Interviewer: The target is a type II toxin-antitoxin system VapC family toxin from Gemmatimonadota.

Target sequence: MLTSRLAATDLLVMDTHVWVWVSGEAGGTGQIRSDALPTIEDAARSRRLFVCAASVWEIALKAERGTVLVSGDLRSWERDQHQYPGVRILSIDSRLAIDSTQLPRWLRKRDGREHRDPNDRFIVATTRRLNGVLLTCDEEILEYARQGHLRAYDACP

Starting minibinder: MSKERKELLELFEILWKYATPEDREKLMKKKIDYVVGGGEEPKPKQGFKNELKEVKESVKARGLLN

Computed backbone of the complex, before any changes:
Amino acid sequence: MLTSRLAATDLLVMDTHVWVWVSGEAGGTGQIRSDALPTIEDAARSRRLFVCAASVWEIALKAERGTVLVSGDLRSWERDQHQYPGVRILSIDSRLAIDSTQLPRWLRKRDGREHRDPNDRFIVATTRRLNGVLLTCDEEILEYARQGHLRAYDACP
Amino acid sequence: MSKERKELLELFEILWKYATPEDREKLMKKKIDYVVGGGEEPKPKQGFKNELKEVKESVKARGLLN
């Protein structure tokens, strides 16, 4: 389901680009809705804010390529993400890996082909495991949520 | 999601409305331990069920549920 409201009880998962924007690790232009920021900050303070390890992989690759800047080296950066208030990084265990292959049929709105991006599938499976809300700007994921396959919040202005 | 998991999460939402700030913090911590399945909690499902029971009795004692 696509939701326009975030409850105080919701467990929030950030897609990679949302995490980059809220943490200030800018590699380009892009913004989330300013009205989402207080909710994200509250979730961080109450330890309800999550990211999938797939997003760590994506940020690490971008940092190695110079398209995102992280503070210090990657190991120090990863350690610092655990500091309160902040995010909780969720692992990709074997059950999540299987779940990511068993998602309801996911056809891309853009061209009708199967959506096979492993990181998107891990992030969606993580969100489903938590019964949480995925904060994202990705239209393919938002359409998947409209079809009822996860709960999502459109983070883009 | 199993029927039991759905029922526990629904009870959480009901009790959250009436819980004290202290009980809300405890409930949320136990809910997260339960749904994530990781961390140091040896029996996260039983821990969540126990906390739901304790808060339910507290809310009933305060006259906020039957």

Designer: All structures here are computed, and each change in binding reflects how a prediction model rates the variant's interface, not a measurement.

Interviewer: What do the binder replacements M28N and V36F do?

Designer: The pair ranks far lower than the start. In the binder's second helix, M28 rests against target T9 and R48, and V36 against target L90. The variant has no reliable placement, so its contacts are unknown. Asparagine may be too polar, phenylalanine too bulky, or both.

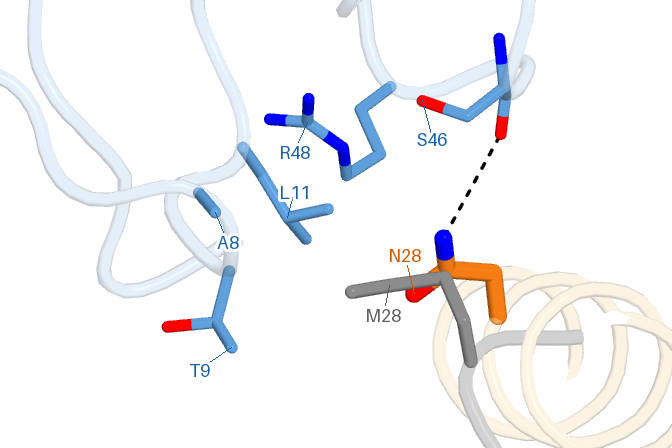
M28N near target T9, L11 and R48, with the old side chain gray, the new one orange and target residues blue. Dashes in these pictures mark polar contacts in a single prediction; the text goes by what most predictions agree on, which may be fewer bonds.

Interviewer: How about W16Y with K31R?

Designer: Computed binding stays about level, so the starting design stands. In the first helix, tyrosine covers target T9 as tryptophan does. In the second, arginine reproduces lysine's hydrogen bond to the target T9 backbone and its contact with target L11. Both replacements preserve the chemistry, aromatic in one case, long and positive in the other.

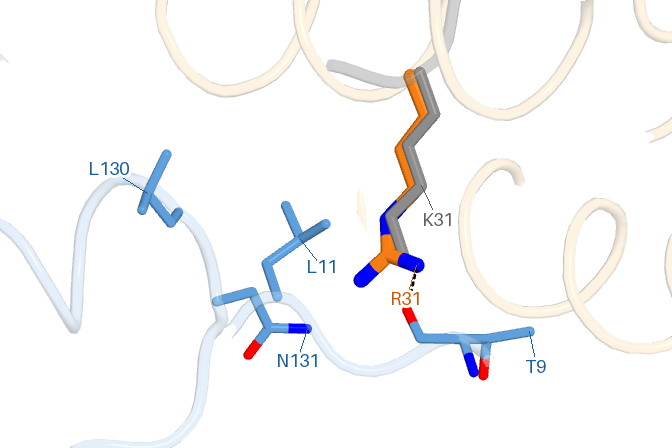
K31R beside target T9 and L11.

Interviewer: What happens with P21K and S58K?

Designer: Predicted affinity rises, and both carry forward in the best design so far. Position 21 lies in the second helix and 58 in the third. Neither touches the target consistently before or after, so the contacts do not explain the gain.

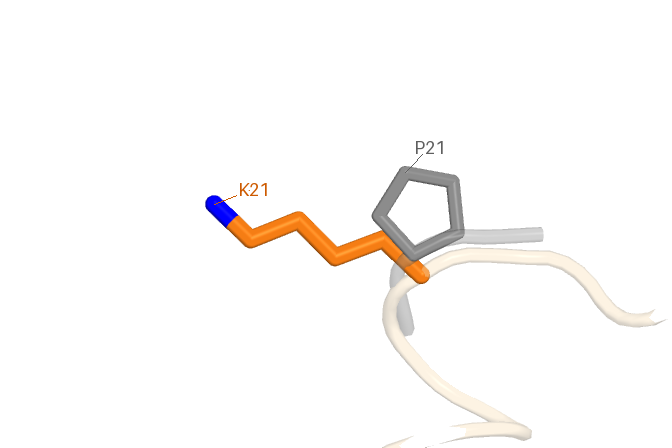
P21K, with no target residue close enough to draw.

Interviewer: And D33E together with G38F?

Designer: They are expected to hurt badly compared with that new design. Position 33, in the second helix, has no lasting target contact with either acid. Loop residue G38 grazes target R95, whereas phenylalanine grazes target R88. The loop may need glycine's flexibility, though this step cannot separate the replacements.

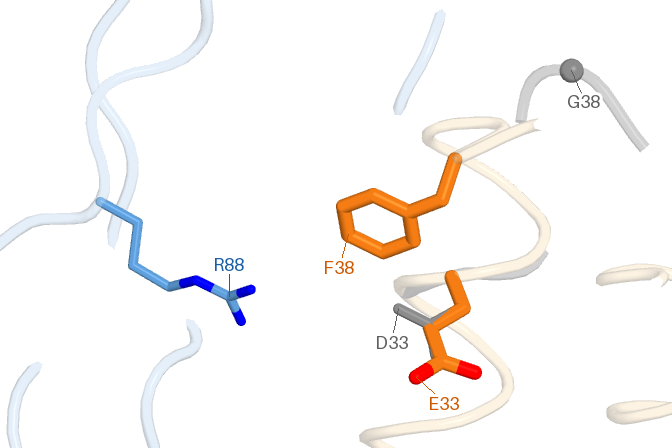
G38F and D33E with target R88, the old binder laid onto the new pose.

Interviewer: What comes of K31E and V36M?

Designer: Computed binding goes down sharply. Binder K31 and V36 lie against target L11 and L90, respectively, and the variant cannot be placed with confidence. Reversing the charge at 31 or lengthening the side chain at 36 could each disturb this hydrophobic patch.

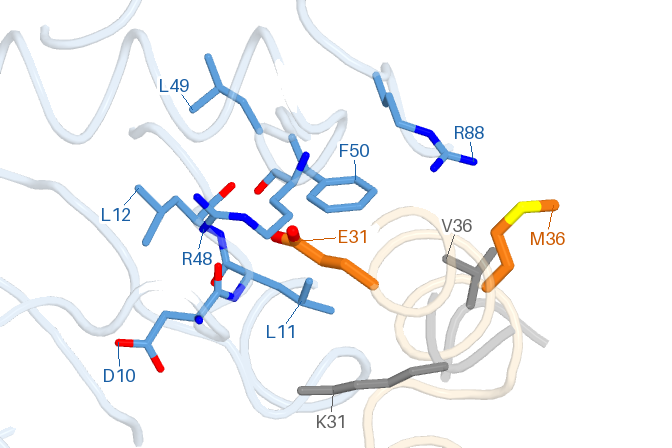
V36M and K31E near target L11, F50 and R88, the variant laid onto the earlier pose.

Interviewer: Suppose K31R is paired with V35I?

Designer: That ranks lower than the best design so far. R31 keeps the contact with target L11 and adds a hydrogen bond to the target T9 backbone, while I35 meets target L130 as valine does. However, binder M1 and L9 lose target N131, and binder R5 loses its bond to the target R129 backbone. Since K31R seems tolerated earlier, I suspect the larger isoleucine.

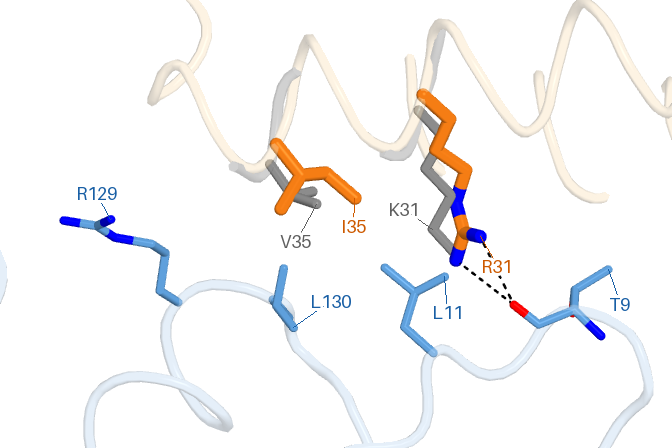
V35I and K31R among target T9, L11, R129 and L130.

Interviewer: Where do M1Q and M28I lead?

Designer: Predicted affinity falls steeply, with no dependable pose. M1, at the binder's tip, normally touches target N131, and M28 spans target T9 and R48. Branched isoleucine may lack methionine's flexible reach, but the more polar tip could also matter.

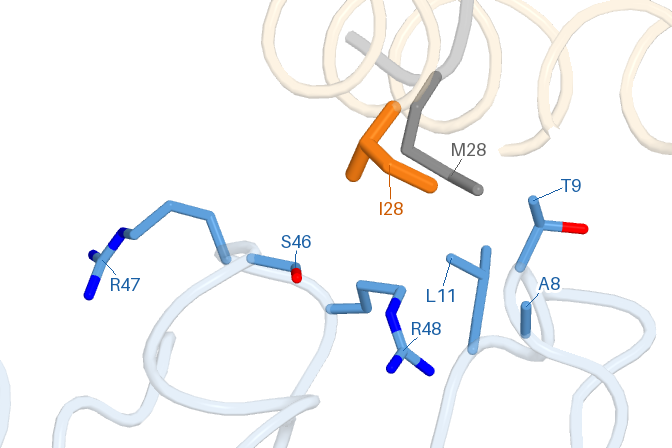
M28I near target T9, L11 and R48.

Interviewer: What about E13Y plus G37I?

Designer: This variant ranks much lower, and its position on the target is uncertain. E13, in the binder's first helix, touches and hydrogen-bonds to target T9, while G37, ending the second helix, only brushes target R95. Both replacements add bulk, which might displace that bond or crowd the helix end.

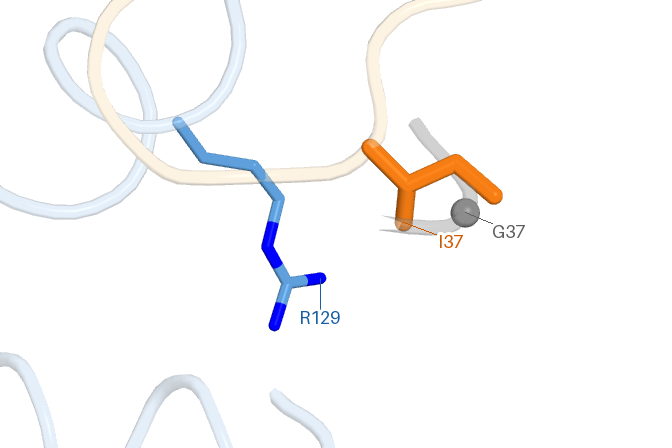
G37I near target R129, the variant laid onto the earlier pose.

Interviewer: How do V35A and G37S fare?

Designer: Computed binding goes up strongly, and both join P21K and S58K in the best design so far. Alanine still contacts target L130, and the faint touch at 37 becomes a hydrogen bond from serine's backbone to target R95. Binder loop residue E40 gains a salt bridge with that same arginine, although binder L9 loses its packing on target N131. A smaller residue at 35 may let the helix settle closer, but neither replacement can claim the credit alone.

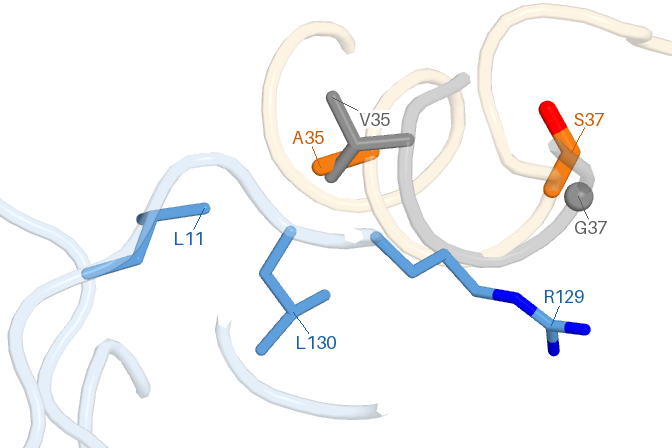
V35A and G37S with target L11, R129 and L130.

Interviewer: From there, what do F12L and A35F do?

Designer: Predicted affinity drops a long way. Leucine keeps the first helix's contact with target T9, and F35 reaches both L130 and N131 on the target. Yet three binder contacts disappear: R5 with the target R129 backbone, V36 with target L90, and E40 with target R95. The large ring plausibly props the surfaces apart, though F12L may contribute.

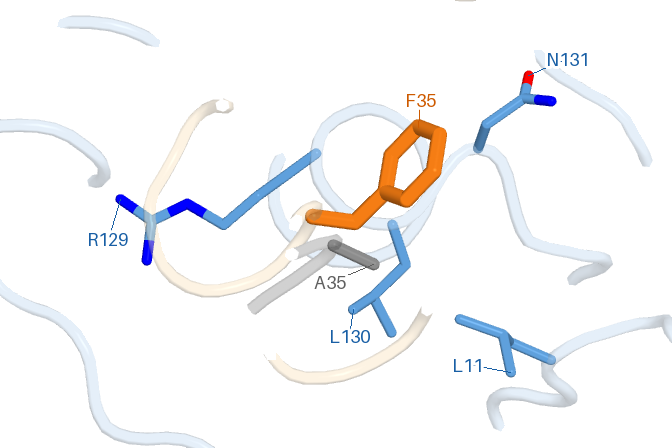
A35F among target L11, R129, L130 and N131.

Interviewer: And W16Y combined with N50D?

Designer: The combination is expected to hurt greatly. Tyrosine again retains the contact with target T9, and binder position 50, in the third helix, makes no regular target contact either way. The contacts offer no explanation, although the earlier tolerance of W16Y points toward N50D.

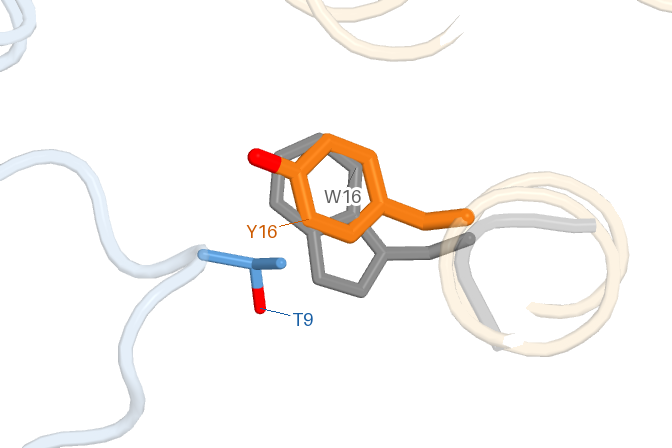
W16Y beside target T9.

Interviewer: What if N50D comes with L9E?

Designer: It ranks far below the best design so far. In the first helix, glutamate turns leucine's marginal contact with target N131 into a hydrogen bond, while D50 still has no steady partner on the target. An extra bond evidently guarantees nothing. N50D is common to both losses, but charging a hydrophobic position could also be costly.

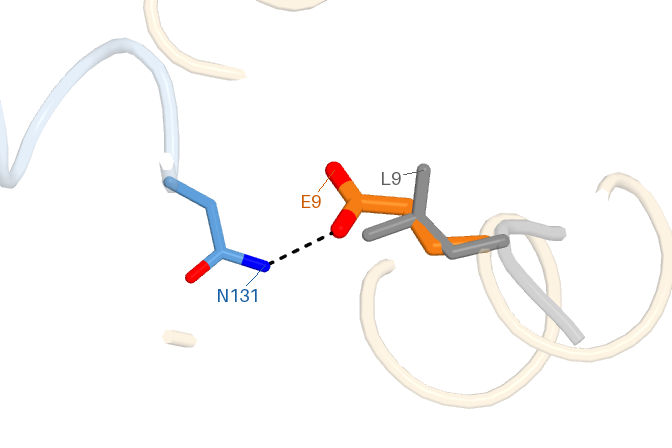
L9E beside target N131.

Interviewer: What is the result of R5A and I32P?

Designer: Computed binding goes down heavily, and no trustworthy pose emerges. Binder R5 hydrogen-bonds to the backbone of target R129 and L130, which alanine's side chain cannot do. Binder I32 sits against target L11 and F50, and proline there probably distorts the second helix. Either could account for the loss.

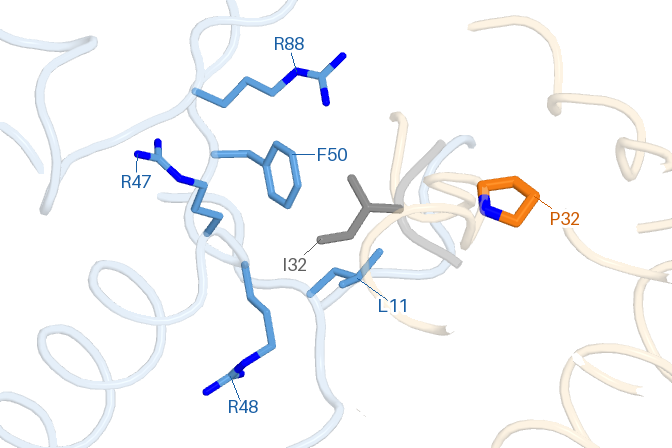
I32P near target L11 and F50, the variant laid onto the earlier pose.

Interviewer: How does W16Y do alongside I32V?

Designer: Predicted affinity is essentially unchanged, and neither is carried forward. Y16 stays on target T9, while valine holds target F50 but no longer reaches target L11. Position 32 apparently accepts a slightly smaller side chain with the same branching.

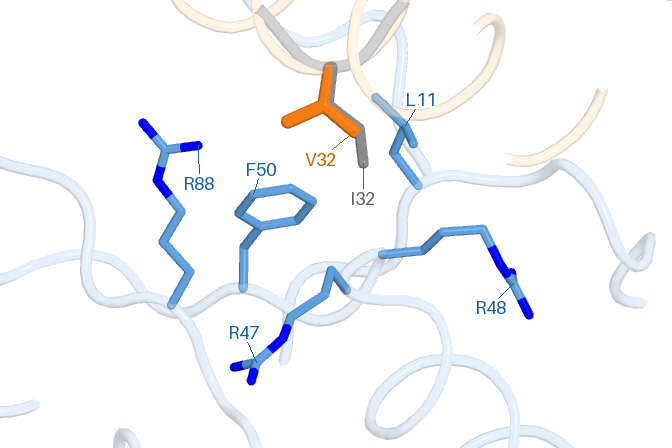
I32V near target L11 and F50.

Interviewer: What follows from A35V and G63K?

Designer: The variant ranks much lower. Valine still touches target L130, and binder loop position 63 has no stable target contact before or after. Binder R5 gains a bond to the target R128 backbone and binder L9 regains target N131, but S37 loses its bond to target R95. This fits a preference for alanine at 35, though losing the glycine may matter too.

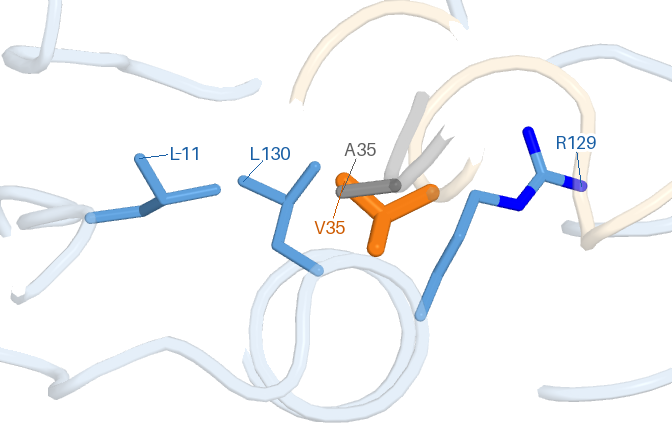
A35V near target L11, R129 and L130.

Interviewer: And E13S with I32M?

Designer: Predicted affinity falls markedly. Serine, much shorter than glutamate, gives up both the hydrogen bond and the packing with target T9. Methionine keeps target L11 but trades target F50 for R48. Two parts of the interface change at once, so the blame cannot be divided.

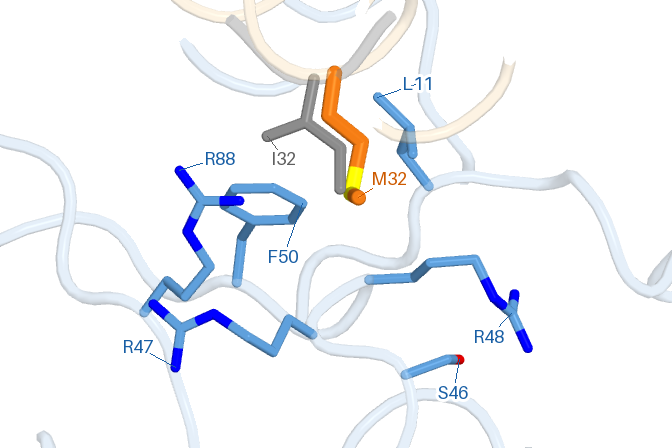
I32M near target L11, R48 and F50.

Interviewer: What about I32M with F12L?

Designer: These are expected to hurt severely. With no convincing placement, I cannot say what becomes of binder F12's contact with target T9, or I32's with target L11 and F50. Each replacement also appears in another poor variant, but neither appears alone. The flat ring and the compact branched shape may both matter.

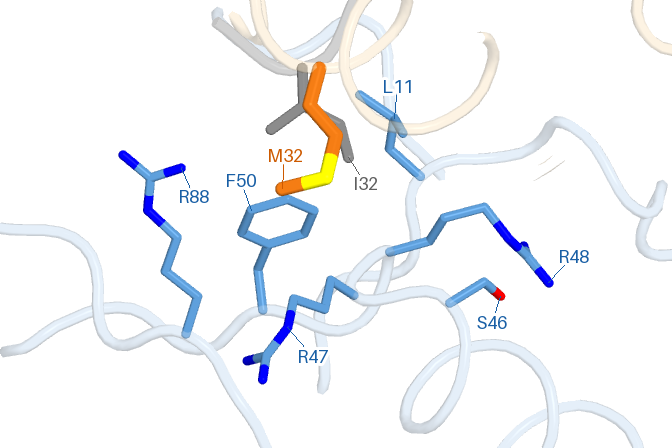
I32M near target L11 and F50, the variant laid onto the earlier pose.

Interviewer: What do R5F and E13A give?

Designer: Computed binding goes down a great deal. Phenylalanine cannot make arginine's hydrogen bonds and only skims target R129, L130 and N131, while alanine loses hold of target T9. Binder L9 gains packing on target N131, apparently little compensation for losing two polar anchors.

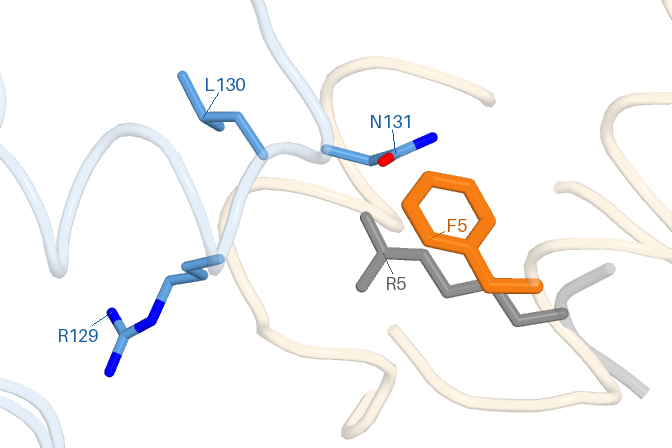
R5F near target R129, L130 and N131.

Interviewer: Which design comes out best overall?

Designer: The one carrying P21K, S58K, V35A and G37S. It ranks far higher than the start, and its interface is predicted with confidence.

Final sequence: MSKERKELLELFEILWKYATKEDREKLMKKKIDYAVSGGEEPKPKQGFKNELKEVKEKVKARGLLN

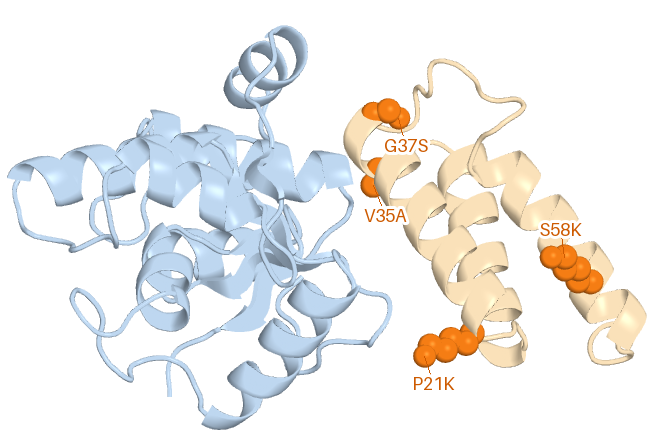
The final complex, with the target pale blue, the binder pale orange and side chains that differ from the start as orange spheres.

Interviewer: So what does this target want from a binder?

Designer: The predictions favor a close hydrophobic fit with polar anchors around it. In the binder's first helix, F12, E13 and an aromatic residue at 16 gather around target T9, while R5 bonds to the backbone of target R129 and L130. In the second, they favor methionine at 28 against target T9 and R48, lysine or arginine at 31, isoleucine or valine at 32 against target F50, and valine at 36 against target L90. Alanine at 35, facing target L130, does best together with serine at 37, where the binder's S37 backbone and E40 side chain both engage target R95.

They disfavor variants that add bulk at 35 through 38, remove the hydrogen bonding at 5 or 13, put proline or methionine at 32, or carry N50D away from the interface. Because the replacements all come in pairs, these preferences for single positions remain inferences.